The target is an XRE family transcriptional regulator from Staphylococcus, or possibly one domain of it. Its site is a largely helical surface where aromatic side chains lie among arginines, bordered by loops that carry acidic residues. The binder is a nanobody (VHH). All structures and binding outcomes here are computed predictions, with no affinity measurements behind them.

Target sequence: MKARPLNYRDRRFMGYRIANFRTNAEETQVQFSSRYKVKSLAVIRWECGENIPKMNVLKQMAIDFNTTVEWILYGEGEKDERSPMDQTKSWNVR

Starting nanobody: QVQLQESGGGLVQAGGSLRLSCAASGSISSNDPMGWYRQAPGKQREFVAISFGKFLKYAGSVKGRFTISRDNAKNTVYLQMNSLEPEDTAVYYCNVETRRTEYWGQGTQVTVSA

A model of the two together, with the target as the first chain:
């Protein structure tokens, strides 16, 4: 279990990752909020890095978008399932 | 290490258009936001636009006039600037933010004359 607190950069990046999930799903913040039974203001605050989603929400979000809670929070432990066209990644056939 | 090279700046009359490019070399991920900031003389650097996956965000002052796009195969981000105004005059900086640090280009001058 990770106990590392989220610093400013972590919260900004978490917000970007959540906004990208919603954008890929082609959903408004109202629609996205209904997935987790929260108000749309909660989604707004997640995406701007003001609030961190509760653990039960993070777990469901990880399932919904085929990733991990660790990746949502820190961008760690999981690479590229949502953006496979990463130039720095070698899709080396060798 | 990431190196960023901006291009496409110049002098343009009000109402005109420019397209800025920023090519990144080195190790970046499509999960590393890329974007644009600008700084006019005597002012603080301000956010212009950012691209993260399919998510795009713009400063209110440029929304509807500027379009950010990204070509992950070329590791390049673009800023299409339409309906330029003298107030858009600034040095435009490319930025990449990774989990550990951020990288900046040297900037490209955009000058919009009346």
């Amino acid at each position: 279990m990770k106990a590392r607190p989220l610093n400013y950069r972590d919260r900004r990046f978490m917000g970007y990752r959540i906004a990208n999930f919603r954008t890929n799903a082609e959903e408004t913040q109202v629609q996205f909020s209904s997935r987790y039974k929260v108000k749309s203001l909660a989604v707004i605050r997640w995406e701007c890095g003001e609030n961190i989603p509760k653990m039960n929400v993070l777990k469901q979000m990880a399932i919904d978008f085929n990733t991990t809670v660790e990746w949502i929070l820190y961008g760690e432990g999981e690479k590229d399932e949502r953006s496979p066209m990463d130039q720095t990644k070698s899709w080396n056939v060798r | 290490q990431v190196q960023l090279q901006e291009s496409g700046g110049g002098l343009v009359q009000a109402g005109g258009s420019l397209r800025l490019s920023c090519a990144a070399s080195g190790s970046i991920s499509s999960n590393d936001p890329m974007g644009w900031y600008r700084q006019a003389p005597g002012k603080q650097r301000e956010f212009v636009a950012i691209s993260f996956g399919k998510f795009l965000k713009y400063a209110g002052s440029v929304k509807g006039r500027f379009t950010i796009s990204r070509d992950n195969a070329k590791n390049t981000v673009y800023l299409q600037m339409n309906s330029l105004e003298p107030e858009d005059t600034a040095v435009y900086y490319c930025n990449v933010e990774t989990r550990r640090t951020e990288y900046w280009g040297q900037g490209t001058q955009v000058t919009v004359s009346a």

Residues are numbered sequentially along each chain, not by an antibody scheme. In the starting model, the binder's CDR1 loop meets target Phe13, Tyr16 and Trp71, while CDR2 covers the target helix from Tyr16 to Asn24. CDR3 reaches target Gly75 and, through binder Glu97, forms salt bridges with target Arg9 and Arg12. Each candidate is built from the reference, the best design so far, and compared with it.

Following T98I in CDR3, the complex is predicted to be much less stable. Binder Thr98 only grazes target Arg9 and Phe13, and with isoleucine the model cannot place the binder reliably. Such light contacts do not explain the loss, though the threonine hydroxyl may help shape the loop.

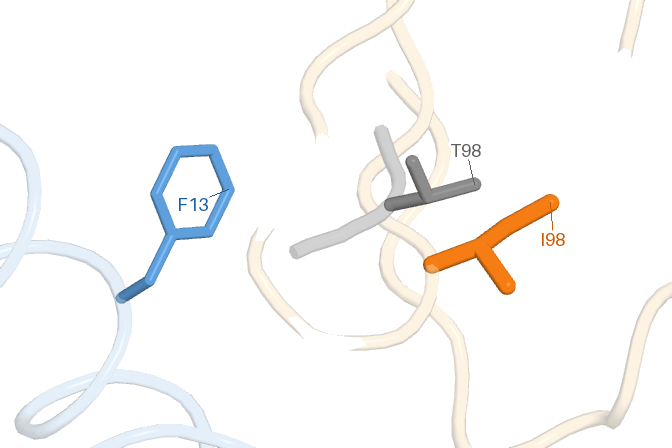
T98I beside target Phe13, with the old side chain gray, the new one orange and target residues blue. The close-ups each come from a single predicted structure, whose polar contacts are dashed; some don't hold up in repeat predictions, and the text doesn't count them.

Think of E102Y, also in CDR3, as a predicted downgrade to binding. Binder Glu102 lies at the fringe of target Arg9, whereas tyrosine rests against it and hydrogen-bonds to target Arg12. The pose shifts: binder Glu97 gains contact with target Tyr16, binder Lys54 leaves target Thr23, and binder Arg99 comes close to the like-charged target Arg17. That repulsion, and the loss of an acid near arginines, may outweigh the new contacts.

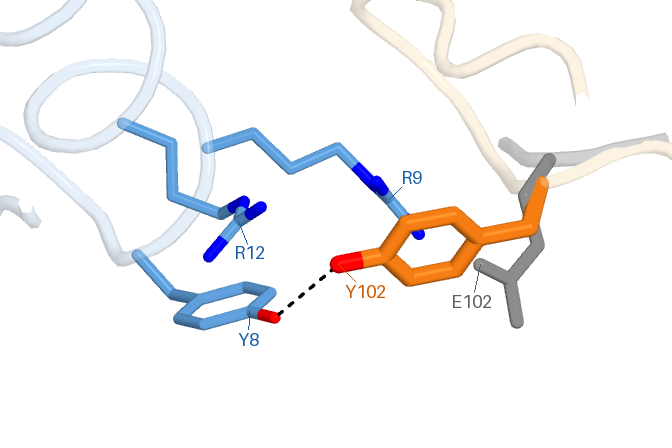
E102Y with target Tyr8, Arg9 and Arg12, the old binder laid onto the new pose.

With the reference as the baseline, I50V in CDR2 raises predicted affinity. Valine is one carbon smaller than isoleucine and still touches target Tyr16. The binder settles differently, and its Arg99 gains a hydrogen bond to the backbone of target Tyr74, so the benefit may come from how the whole binder sits. This candidate becomes the reference.

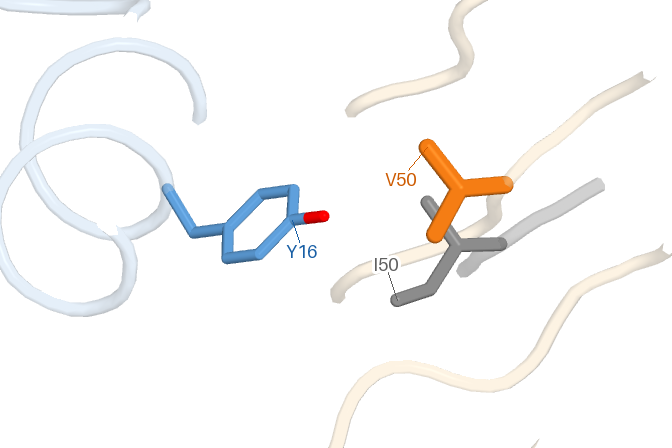
I50V next to target Tyr16.

For the variant combining R99H and T101I in CDR3, the interface is predicted to bind far worse. Binder Arg99 lies against target Phe13 and Gly75, hydrogen-bonds to the backbone of Tyr74 and Gly75, and forms a salt bridge with Glu76. Binder Thr101 just brushes target Arg9. The variant has no dependable pose. Histidine, shorter and mostly uncharged, is a plausible cause, but the two edits are not separated.

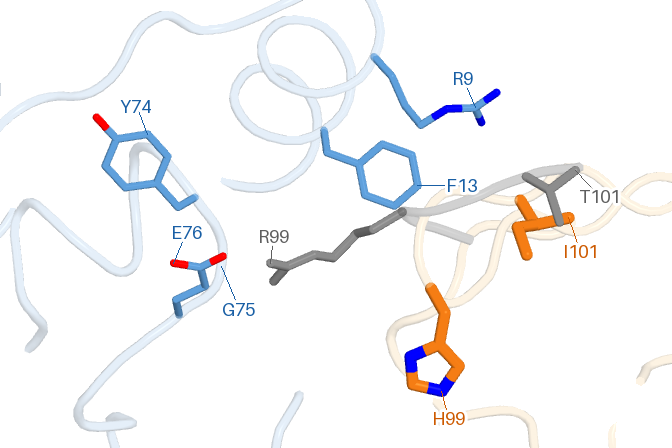
R99H and T101I laid onto the earlier pose, with target Arg9, Phe13, Tyr74, Gly75 and Glu76.

Against the reference, S30R in CDR1 likely ties on predicted binding. Neither serine nor arginine holds a steady contact with the target, so the added charge apparently finds no partner. The reference stays as it is.

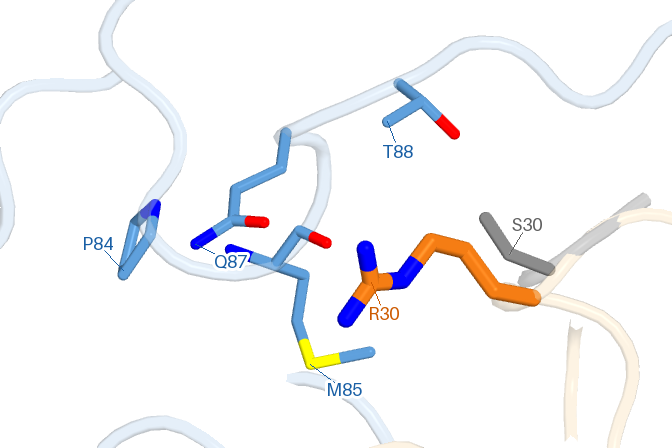
S30R with target Pro84, Met85, Gln87 and Thr88.

With F52M in CDR2, binding is expected to fall sharply. Binder Phe52 sits against target Tyr16, Arg17 and Asn20, and the methionine variant yields no trustworthy placement. Methionine is also hydrophobic, so the site probably favors the flat, rigid ring in particular.

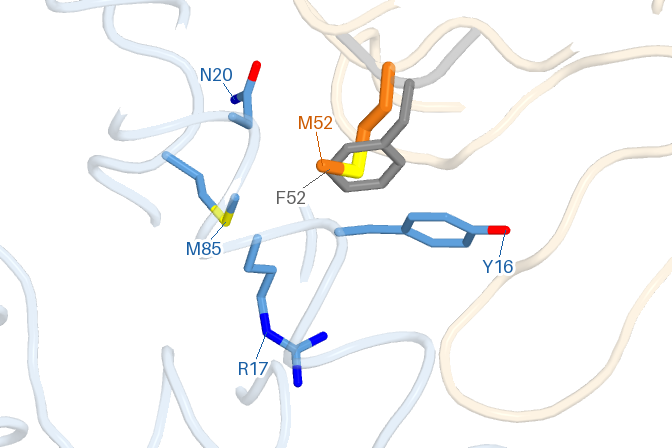
F52M with target Tyr16, Arg17, Asn20 and Met85.

Following S30R and N31W together in CDR1, the modelled complex is much more stable. Binder Asn31 only skims target Phe13 and Trp71 in the reference, whereas tryptophan lays its broad ring against Trp71. Binder Arg30 makes glancing contact with target Asp80 and Lys89. Since S30R alone is neutral, the tryptophan probably supplies most of the gain, although the two may cooperate. Both edits enter the reference.

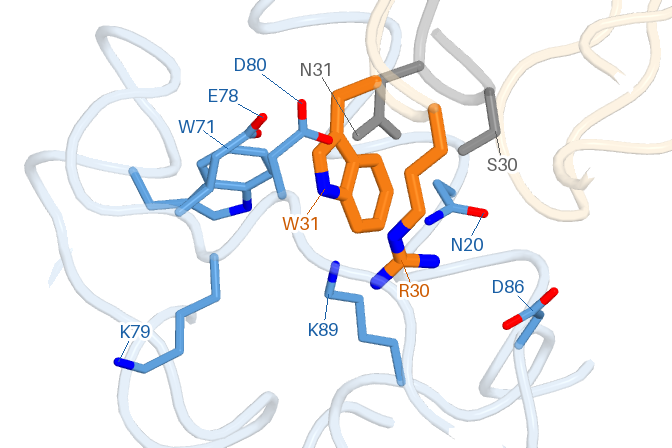
N31W and S30R with target residues including Trp71, Asp80, Asp86 and Lys89.

Think of F55E in CDR2 as a severe downgrade to predicted binding. Binder Phe55 covers target Tyr16 and Ala19, and with glutamate the pose becomes uncertain. A charged group is costly to strip of water and probably suits this nonpolar patch poorly.

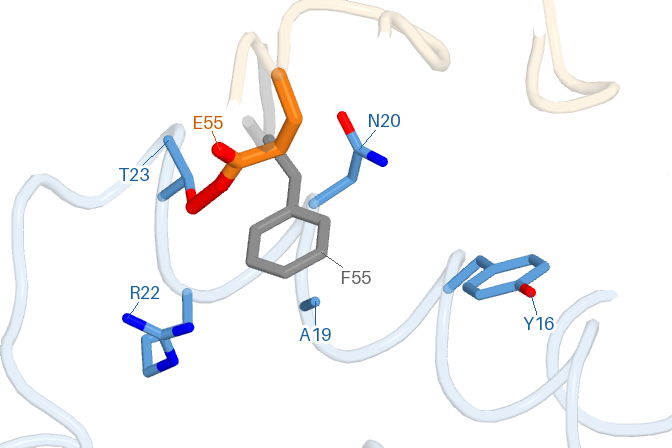
F55E with target Tyr16, Ala19, Asn20, Arg22 and Thr23.

Relative to the reference, pairing I28A in CDR1 with F52W in CDR2 greatly lowers predicted affinity. Binder Ile28 has no lasting target contact, while Phe52 meets target Tyr16, Arg17 and Asn20. The model finds no convincing arrangement for the variant. Tryptophan may be too bulky here, or alanine may unsettle CDR1; this candidate cannot distinguish the two.

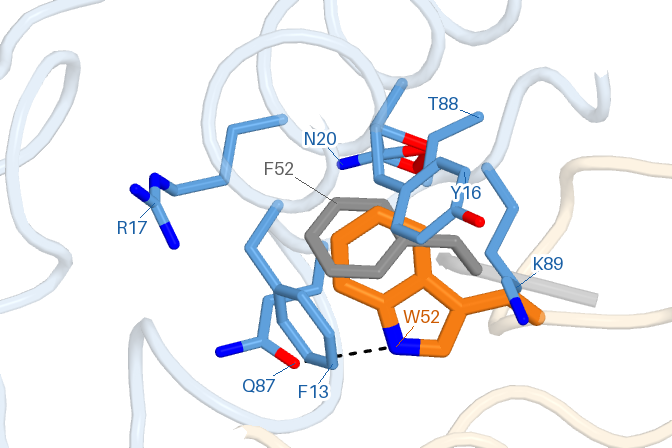
F52W with target residues including Phe13, Tyr16, Arg17 and Asn20.

For the F55L variant, the modelled interface binds far worse. Leucine keeps phenylalanine's contacts with target Tyr16 and Ala19, and binder Arg30 even gains a salt bridge with target Asp86. The contacts do not account for the result. Taken with F55E, it suggests that the aromatic ring offers a fit that hydrophobicity alone cannot replace.

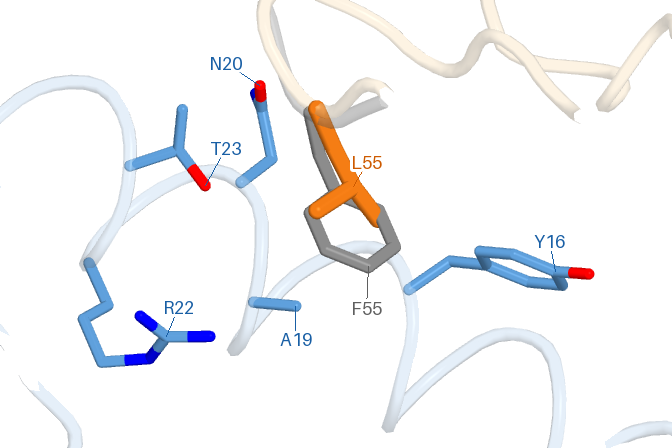
F55L with target Tyr16, Ala19, Asn20, Arg22 and Thr23.

Against the reference, K54R in CDR2 is likely a draw on computed binding. Arginine loses lysine's contact with target Asn24 but keeps the positive charge and the hydrogen bond from the binder's backbone to target Asn20. A backbone bond needs no particular side chain, which may explain the tolerance. Lys54 stays.

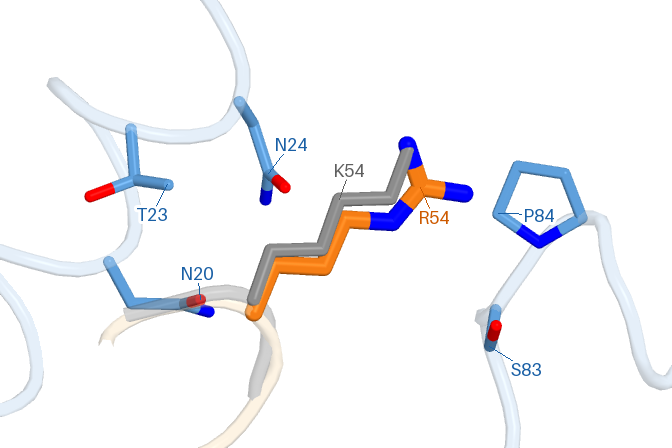
K54R with target Asn20, Thr23, Asn24, Ser83 and Pro84.

Once P33V is made in CDR1, binding is expected to increase. Valine touches target Phe13 and Tyr16 just as proline does. The pose shifts, however, giving binder Thr101 a backbone hydrogen bond to target Arg9 while binder Val50 loses contact with Tyr16. Removing proline's backbone constraint may let the binder seat better while keeping a small nonpolar group against the rings. This is the new reference.

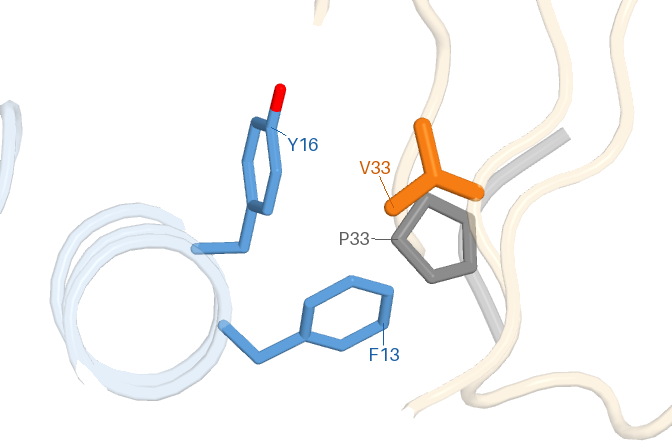
P33V against target Phe13 and Tyr16.

Following F55S in CDR2 and T101F in CDR3, the complex is predicted to be far less stable. Of Phe55's target partners, Tyr16, Ala19 and Asn20, serine retains only Ala19. Binder Phe101 loses threonine's backbone hydrogen bond to target Arg9, and in the shifted pose binder Lys54 leaves target Asn24. The result fits the other replacements of Phe55, but either edit could contribute.

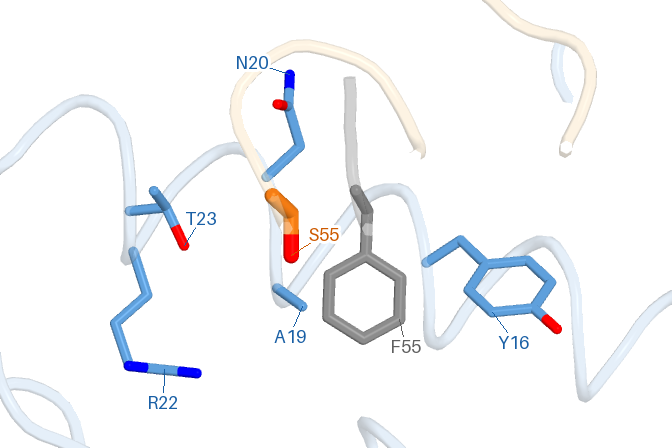
F55S with target Tyr16, Ala19, Asn20, Arg22 and Thr23.

Think of W31K in CDR1 plus T98D in CDR3 as a large predicted setback for binding. Binder Lys31 still reaches target Trp71 and adds Asp80, and binder Asp98 preserves threonine's backbone hydrogen bond to target Arg9. As the pose moves, binder Val50 regains target Tyr16, but Lys54 loses target Asn24 and Arg99 no longer rests on target Gly75. A slender lysine may be a poor substitute for tryptophan's ring, though the aspartate could also be responsible.

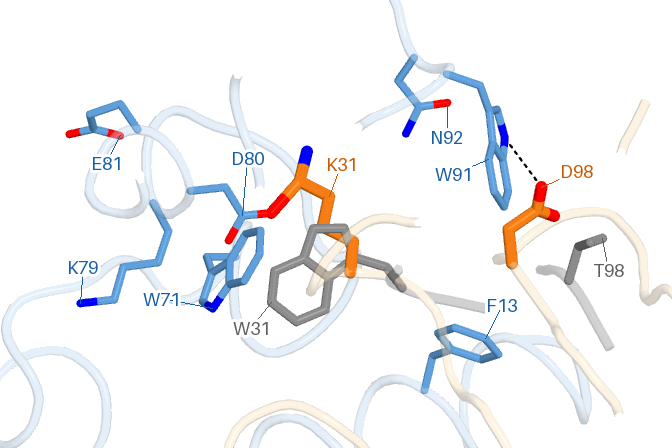
W31K and T98D with target residues including Phe13, Trp71, Asp80 and Glu81.

Compared with the reference, F52D in CDR2 steeply lowers predicted affinity. The ring that meets target Tyr16, Arg17 and Asn20 is gone, and no well-defined complex emerges. Aspartate might seem a natural partner for Arg17, but as with methionine, the missing aromatic surface appears to matter more.

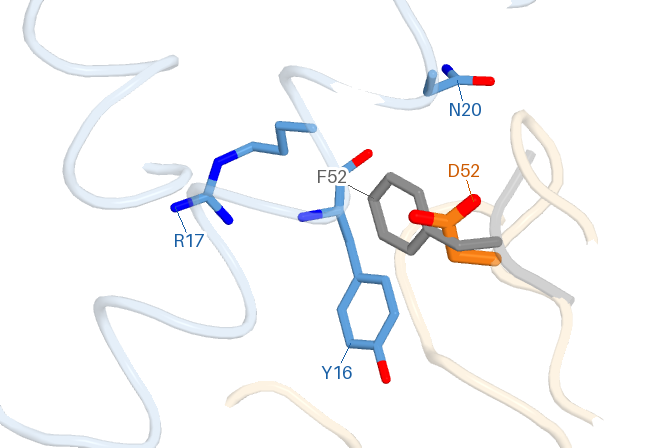
F52D laid onto the earlier pose, with target Tyr16, Arg17 and Asn20.

For the variant with R99F and R100S in CDR3, the interface is predicted to bind worse. The pose shifts, and binder Phe99 lies against target Asp10 and Glu78, giving up arginine's hydrogen bonds to the target backbone and its salt bridge with Glu76. Binder position 100 only grazes target Arg9 with either side chain. Losing the Arg99 network is the likelier cause, though it is not tested alone.

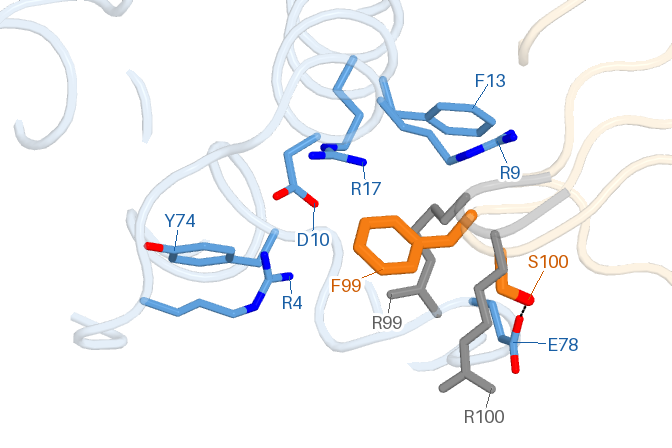
R99F and R100S with target residues including Arg9, Asp10, Phe13, Tyr74 and Glu78.

The best design overall carries S30R, N31W, P33V and I50V. It is predicted to bind far better than the starting nanobody, and its interface is modelled with confidence.

Final nanobody: QVQLQESGGGLVQAGGSLRLSCAASGSISRWDVMGWYRQAPGKQREFVAVSFGKFLKYAGSVKGRFTISRDNAKNTVYLQMNSLEPEDTAVYYCNVETRRTEYWGQGTQVTVSA

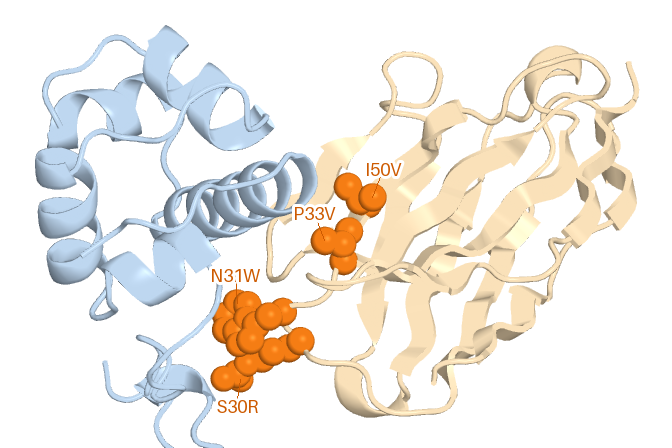
The final complex, with the target pale blue, the binder pale orange and side chains that differ from the start as orange spheres.

For this target, the predictions favor aromatic rings at three binder positions: Trp31 against target Trp71, Phe52 against target Tyr16, Arg17 and Asn20, and Phe55 against target Tyr16, Ala19 and Asn20. Small nonpolar valines suit binder positions 33 and 50, apparently by adjusting how the binder sits.

Around this core, the favored design matches the target's charges. Binder Glu97, never varied, pairs with target Arg9 and Arg12, and binder Arg99 engages target Glu76 and the backbone of Tyr74 and Gly75. Binder Arg30 ends up paired with target Asp86, though its own benefit is unproven. Binder Thr98 and Thr101 make backbone hydrogen bonds to target Arg9, and position 54, whose backbone bonds to target Asn20, accepts lysine or arginine.

The predictions argue against replacing Phe52 or Phe55, whether with acidic or aliphatic side chains, and against isoleucine at 98 or tyrosine at 102. Every candidate lacking Arg99 also fares worse, though always alongside a second edit. Keeping or adding contacts is not enough here: the predictions appear to reward side chains whose shape and charge fit the surface they meet.